The target is the biofilm formation regulatory protein BssR of Enterobacteriaceae.

Target sequence: MTVDELTHCLLDKLVDARADLAIYIQMRKAKGYMSVSENDQLREHFFDLAREIRDNGVQLNTLQDADTRGALYRAEEAISSVAVCLLSGRQDCPTYIAVNVEKLERAFNVLNFSIKYLCEHVPLAEI

Starting nanobody, numbered sequentially along its chain: QLQLQESGPGLVKPSETLSLTCTVSGGSVSDTSIVWSWIRQPPGKGLEWIGHIFHGDDTNYNPSLENRVTISVDTSKNQFSLKLSSVTAADTAVYYCARLDINEYNSPDGYYRGQGTLVTVSS

A model of the two together, with the target as the first chain:
Amino acid sequence: MTVDELTHCLLDKLVDARADLAIYIQMRKAKGYMSVSENDQLREHFFDLAREIRDNGVQLNTLQDADTRGALYRAEEAISSVAVCLLSGRQDCPTYIAVNVEKLERAFNVLNFSIKYLCEHVPLAEI
Amino acid sequence: QLQLQESGPGLVKPSETLSLTCTVSGGSVSDTSIVWSWIRQPPGKGLEWIGHIFHGDDTNYNPSLENRVTISVDTSKNQFSLKLSSVTAADTAVYYCARLDINEYNSPDGYYRGQGTLVTVSS
């Protein structure tokens, strides 16, 4: 897999993650709480995607455009921050304790900006 | 080999600040894949999550305690700490520090909790 193909694959996954985070924030504002299952699903998805980006760090560092590399790493940091925010209570406590929605919104904005940059600067992969 | 050791005063007066440290051995408090947490268990009650710190400055706190709690990292001493202000008898509990490796979040091997220290709030 070329670095351009890898970057496109990760961008598609980041777009899916953004949609999931947007839905989570909207539902949490409307309901006030989220179930253990709802928190676990988003947290696991985000930890797995963040790990995939970190695990490909050597290959991603071969990207010549430093701003593209920066957008990927800021997206990874935003996703990791969301996933860690959703750990509250997981180990030994109920996960229905409210999380900081303003922090989730700031992470969404970073993720959204990073995706917009990547969409404008990453070539469409050949089929 | 990995060890977490809670330390601090066992007795704190009401209205004062409870201050605890967790000394990390066999690992680094600066590890970017680790979430460092504080948890407590009041007598006869379940465990209560206090908060955690990630990347040295990314904190999340239990909303019921949020206005009174600060968690911080001291990289030079390889420690992280808890300050809980304006304590009352309701803050009497066994306090634990804990470590979660986010790369092992689904494995028992990724989670480690210290032995705990009793803090009593009494006049």
């Amino acid at each position: 897999m070329t670095v351009d193909e890898l970057t496109h694959c990760l961008l598609d996954k980041l777009v899916d993650a953004r949609a999931d985070l947007a839905i989570y924030i909207q539902m949490r504002k409307a309901k006030g709480y989220m179930s253990v299952s709802e928190n676990d699903q988003l947290r696991e998805h985000f930890f797995d995607l963040a790990r995939e980006i970190r695990d490909n760090g050597v290959q991603l560092n071969t990207l010549q455009d430093a701003d593209t590399r920066g957008a990927l790493y800021r997206a990874e940091e935003a996703i990791s921050s969301v996933a860690v925010c959703l750990l509250s209570g997981r180990q030994d406590c109920p996960t229905y304790i409210a999380v900081n929605v303003e922090k989730l919104e700031r992470a969404f904005n970073v993720l959204n900006f990073s995706i917009k940059y990547l969409c404008e600067h990453v070539p469409l992969a050949e089929i | 080999q990995l060890q977490l050791q809670e330390s601090g005063p066992g007795l704190v007066k009401p209205s004062e600040t409870l201050s605890l440290t967790c000394t990390v051995s066999g690992g680094s408090v600066s590890d970017t894949s680790i979430v460092w947490s504080w948890i407590r268990q009041p007598p006869g009650k379940g465990l209560e999550w206090i908060g955690h710190i990630f990347h040295g400055d990314d904190t999340n706190y239990n909303p019921s305690l949020e206005n009174r709690v600060t968690i911080s990292v001291d990289t030079s001493k390889n420690q992280f700490s808890l300050k809980l202000s304006s304590v009352t008898a309701a803050d009497t509990a066994v306090y634990y520090c804990a470590r979660l490796d986010i790369n092992e979040y689904n494995s028992p091997d990724g989670y480690y909790r210290g032995q705990g220290t009793l803090v009593t709030v009494s006049s």

All structures and substitution effects here come from computational prediction, not from measurement.

## Mutant 1

What does F54L+N60L do to the starting nanobody, the first parent sequence?

Prediction: Predicted binding is greatly reduced. In the parent's CDR2, F54 rests against target S80 and V84, while N60 touches target C85 and hydrogen-bonds to K103. Leucines supply neither the ring nor the amide, but the mutant cannot be placed reliably, and either loss could be responsible.

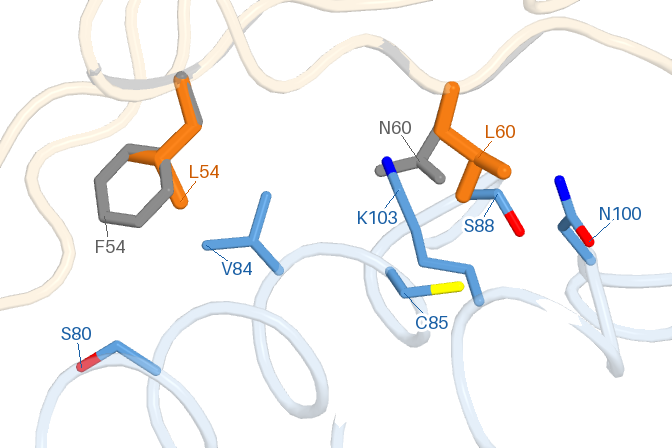
F54L+N60L laid onto the parent's pose, with old side chains gray, new ones orange and target residues, including S80, V84, C85 and K103, blue. These views use one predicted model apiece and draw its polar contacts as dashes; the text follows the consensus of the predictions, so the two can differ.

## Mutant 2

How does D58Q+N103P compare with the parent sequence?

Prediction: It is a far poorer predicted binder. Parent D58 forms a salt bridge with target K103 and a hydrogen bond with S81; N103, in CDR3, hydrogen-bonds to target R51 and R54. No dependable complex emerges, perhaps because glutamine lacks the charge or proline constrains the loop.

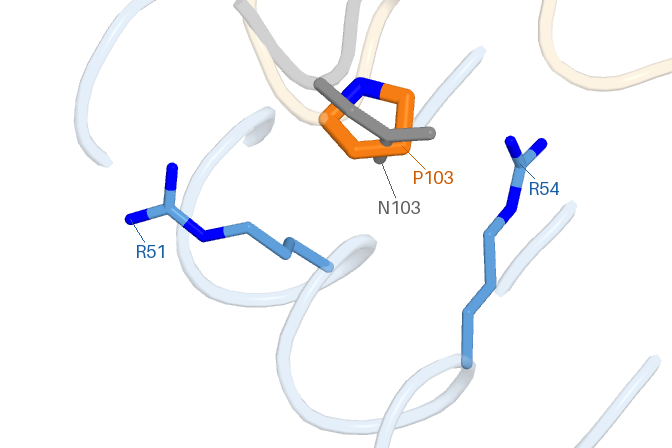
N103P beside target R51 and R54.

## Mutant 3

Does G110S, in CDR3, make a difference?

Prediction: The substitution is predicted to be harmful. G110 has no consistent target partner and the mutant's placement is uncertain, so contacts offer no explanation. The loop may need glycine's backbone freedom.

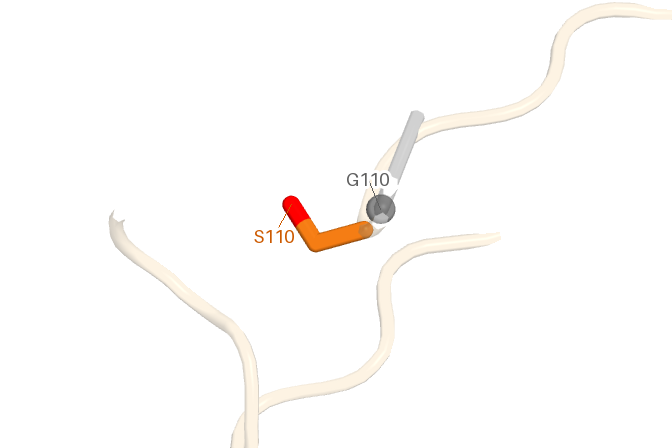
G110S, with no target residue close enough to show.

## Mutant 4

What follows from V35Y in CDR1?

Prediction: It is computed to be strongly unfavorable. V35 sits against hydrophobic V84 and L87 of the target. Tyrosine is plausibly too large for that space, though there is no trustworthy mutant structure to confirm it.

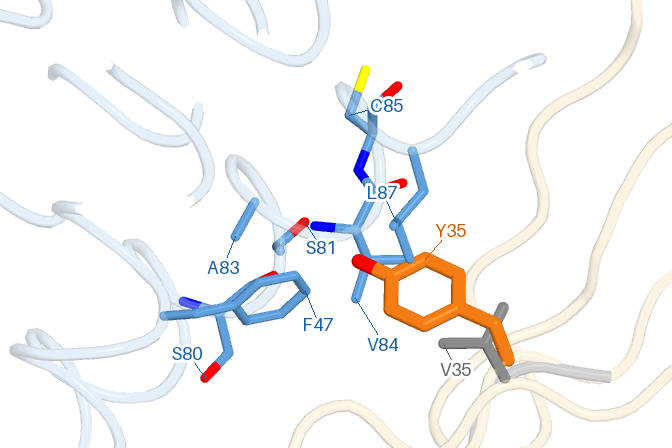
V35Y overlaid on the parent's pose, near target F47, V84 and L87.

## Mutant 5

How does N106Y, in CDR3, fare?

Prediction: Predicted binding is essentially unchanged, and the parent sequence stays. Tyrosine leans on target E44, which asparagine only grazes. However, binder N103 loses its backbone hydrogen bond to target R51, and binder Y105 loses contact with E44 and D48, possibly cancelling the gain.

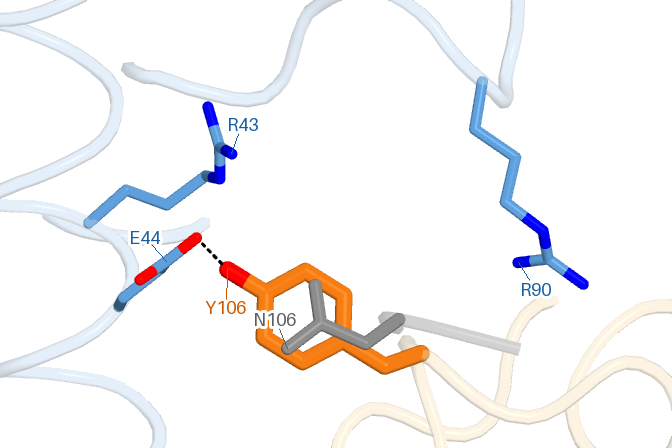
N106Y with target R43, E44 and R90.

## Mutant 6

What about N106R at the same position?

Prediction: This is a better predicted binder and becomes the parent sequence. Arginine forms salt bridges with E44 and D48, one turn apart on a target helix, so a long, positive side chain appears to suit this acidic patch. Binder Y105 gives up its hydrogen bond to D48, while binder H55 gains one to target E77.

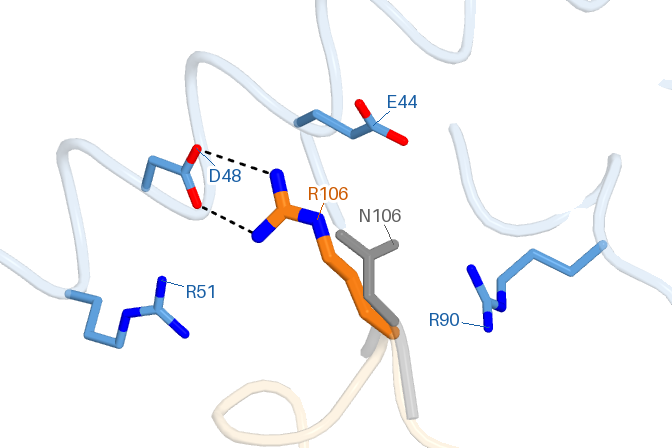
N106R with target E44, D48, R51 and R90.

## Mutant 7

What is the effect of F54L+T59E?

Prediction: The pair is predicted to be severely damaging, and no convincing binding arrangement remains. The aromatic ring against target S80 and V84 is gone again. T59 bonds to target K103 through its backbone, which glutamate could also do, so suspicion falls on F54L, although it is not tested alone.

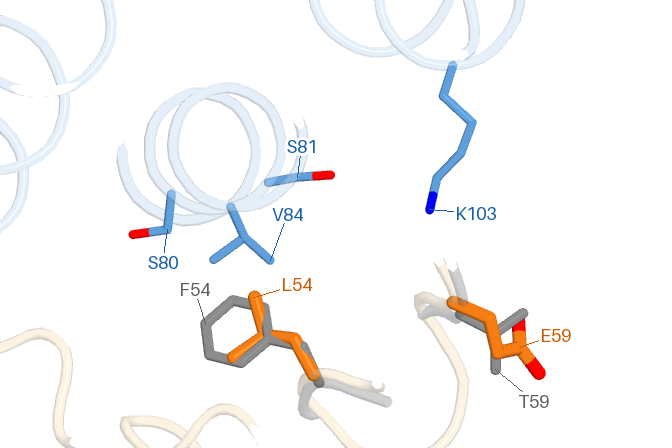
F54L+T59E near target S80, S81, V84 and K103.

## Mutant 8

Where does T59N+Y105P stand against the parent sequence?

Prediction: It is predicted to be tolerated, about level with the parent, and is not carried forward. N59 keeps the backbone hydrogen bond to target K103. P105 retains tyrosine's contact with target F47 but not with E44, against which binder R106 now lies, perhaps compensating.

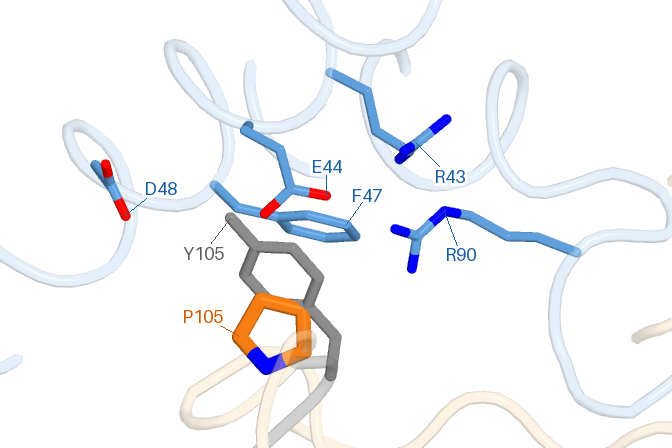
Y105P beside target E44, F47 and D48.

## Mutant 9

How does the nanobody respond to F54V+D58W?

Prediction: Predicted binding is sharply reduced. Valine offers target S80 and V84 less surface than phenylalanine, and bulky, neutral tryptophan cannot replace aspartate's salt bridge to target K103. Either could matter; the mutant's position on the target is unresolved.

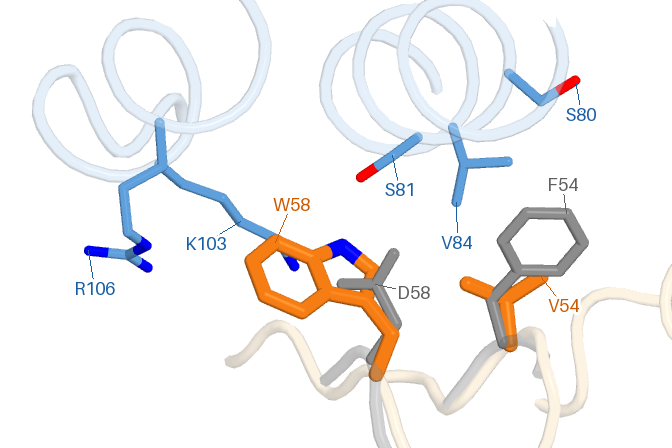
F54V+D58W superposed on the parent's pose, with target S80, S81, V84 and K103.

## Mutant 10

What happens with H55R in CDR2?

Prediction: Predicted binding is greatly improved, making this the new parent sequence. Histidine touches and hydrogen-bonds to target E77, whereas arginine reaches target E76 to form a salt bridge. That pairing apparently outweighs any repulsion from the target's nearby R54.

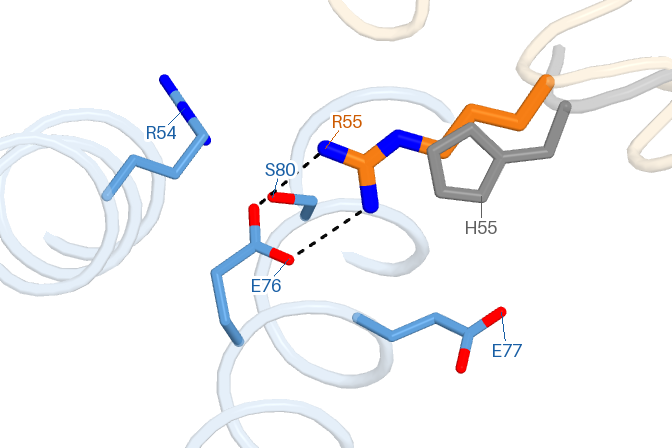
H55R among target R54, E76, E77 and S80.

## Mutant 11

How does T59Y+Y105I compare?

Prediction: It is a poorer predicted binder. Y59 preserves the backbone bond to target K103, and I105 keeps target F47 while losing E44. The tolerated T59N+Y105P shows the same pattern, so these contacts do not explain the decline.

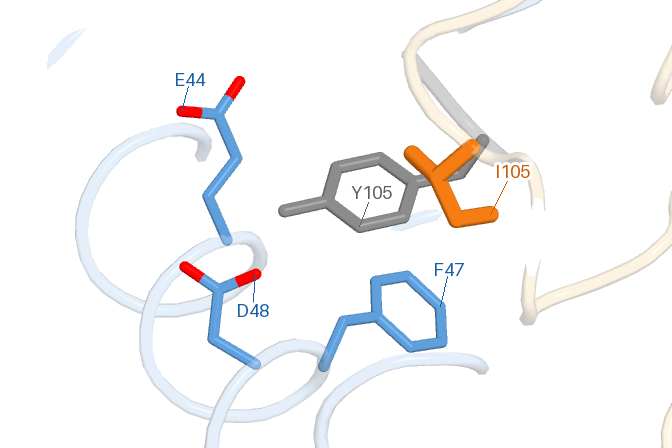
Y105I beside target E44, F47 and D48.

## Mutant 12

What does D58T do?

Prediction: It is predicted to be very harmful. Threonine loses the salt bridge to target K103 and only brushes S81, formerly a hydrogen-bond partner. New contacts from binder H52 to target V84 and L87 do not make up for it. This single substitution suggests that aspartate's carboxylate is central to the interface.

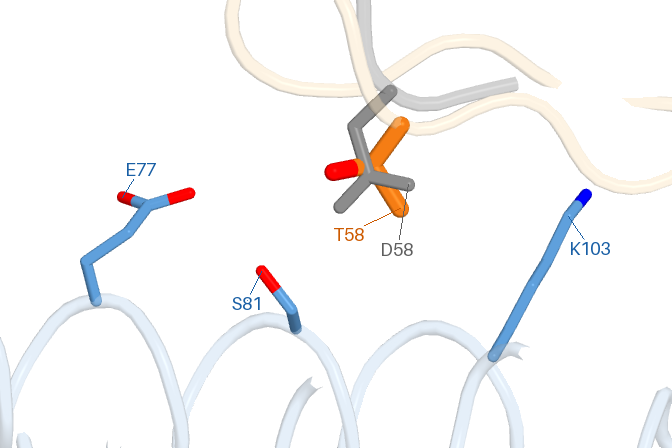
D58T with target E77, S81 and K103.

## Mutant 13

How does R106H affect the design?

Prediction: The change is computed to be unfavorable. Histidine contacts and hydrogen-bonds to target E44, but arginine's salt bridge to D48 disappears, and binder Y105 trades E44 for target R43 and L87. A shorter, mostly neutral side chain probably complements the acidic patch less well.

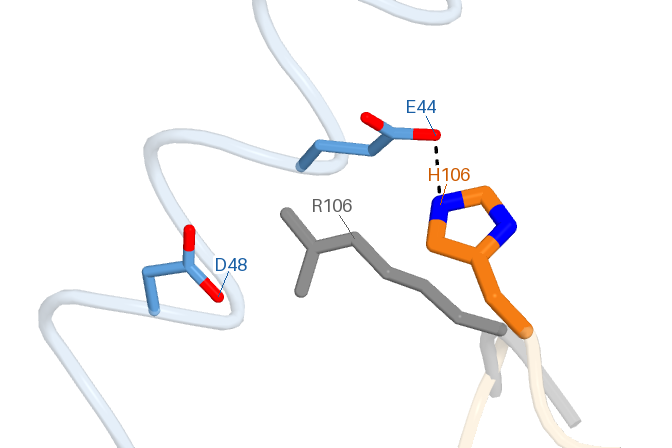
R106H next to target E44 and D48.

## Mutant 14

What results from R106N+Y111N?

Prediction: Predicted binding is reduced. N106 gives up the salt bridge to target D48 and scarcely reaches E44, while N111 loses tyrosine's hydrogen bond and packing with target D92. Mutant 6 suggests that the reversion at 106 contributes; the cost of Y111N alone is unknown.

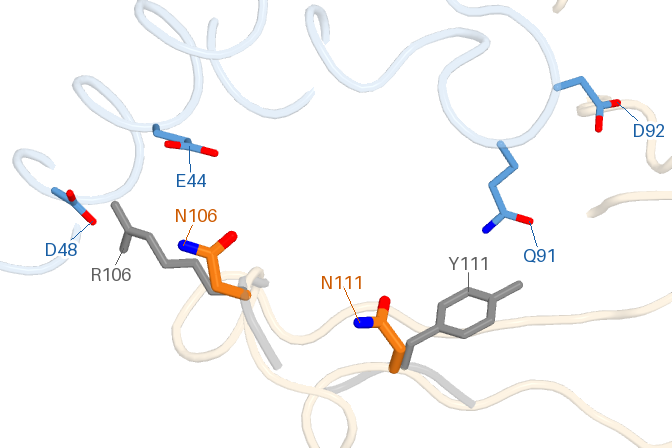
R106N+Y111N with target E44, D48, Q91 and D92.

## Mutant 15

Does R55L alter the outcome?

Prediction: It is predicted to be damaging. Leucine settles against target E77 and removes the like-charge approach to R54, but forfeits the E76 salt bridge. Arginine thus outranks both histidine and leucine, probably because of that charge pairing.

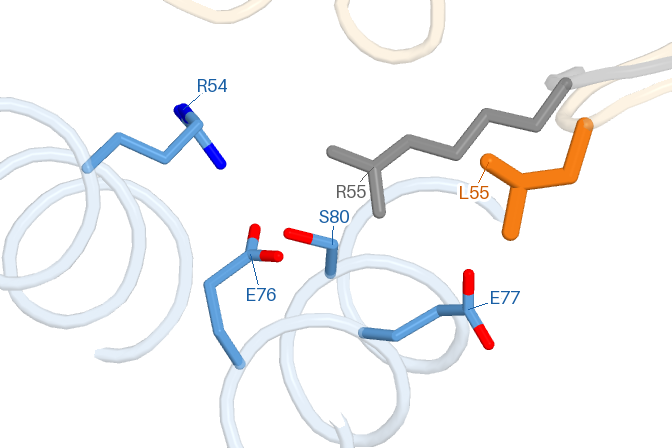
R55L among target R54, E76, E77 and S80.

## Mutant 16

How does S33N+Y61H fare?

Prediction: The pair is predicted to be advantageous, and both substitutions are kept. In CDR1, N33 hydrogen-bonds to target R54, where serine has no lasting contact. Y61 only skims target A98, and H61 has no regular partner. The new bond is a plausible cause, but neither substitution is tested separately.

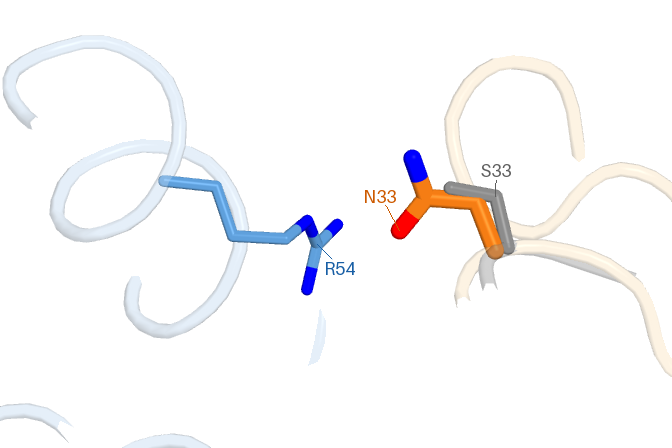
S33N beside target R54.

## What the predictions favor

The best design of the series carries S33N+H55R+Y61H+N106R. It is a far better predicted binder than the start, with a confidently modelled interface.

Its sequence: QLQLQESGPGLVKPSETLSLTCTVSGGSVSDTNIVWSWIRQPPGKGLEWIGHIFRGDDTNHNPSLENRVTISVDTSKNQFSLKLSSVTAADTAVYYCARLDINEYRSPDGYYRGQGTLVTVSS

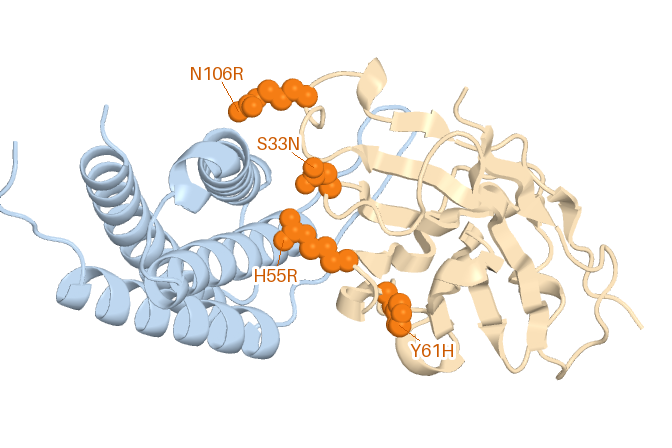
The whole final complex, with the target pale blue, the binder pale orange and side chains that differ from the start as orange spheres.

The predictions favor complementary charges at three binder positions: aspartate at 58 for target K103 and S81, arginine at 55 for target E76, and arginine at 106 for target E44 and D48. Each is supported by single substitutions. Asparagine at 33 adds a hydrogen bond to target R54, though its benefit is seen only alongside H61.

Hydrophobic packing accompanies these charges. Binder V35, H52, F54 and L100 cover the target surface around V84 and L87, while binder I102 and Y105 meet target F47. A compact side chain appears preferable at 35, and probably an aromatic one at 54. Binder N60, N103 and Y111 supply hydrogen bonds that look worth keeping, although they, like F54, are changed only in pairs. Positions 59 and 105 accept one combination but not another.

The predictions argue against removing any of the three charges, placing bulky tyrosine at 35, or replacing G110 with serine, even though that glycine makes no steady contact with BssR.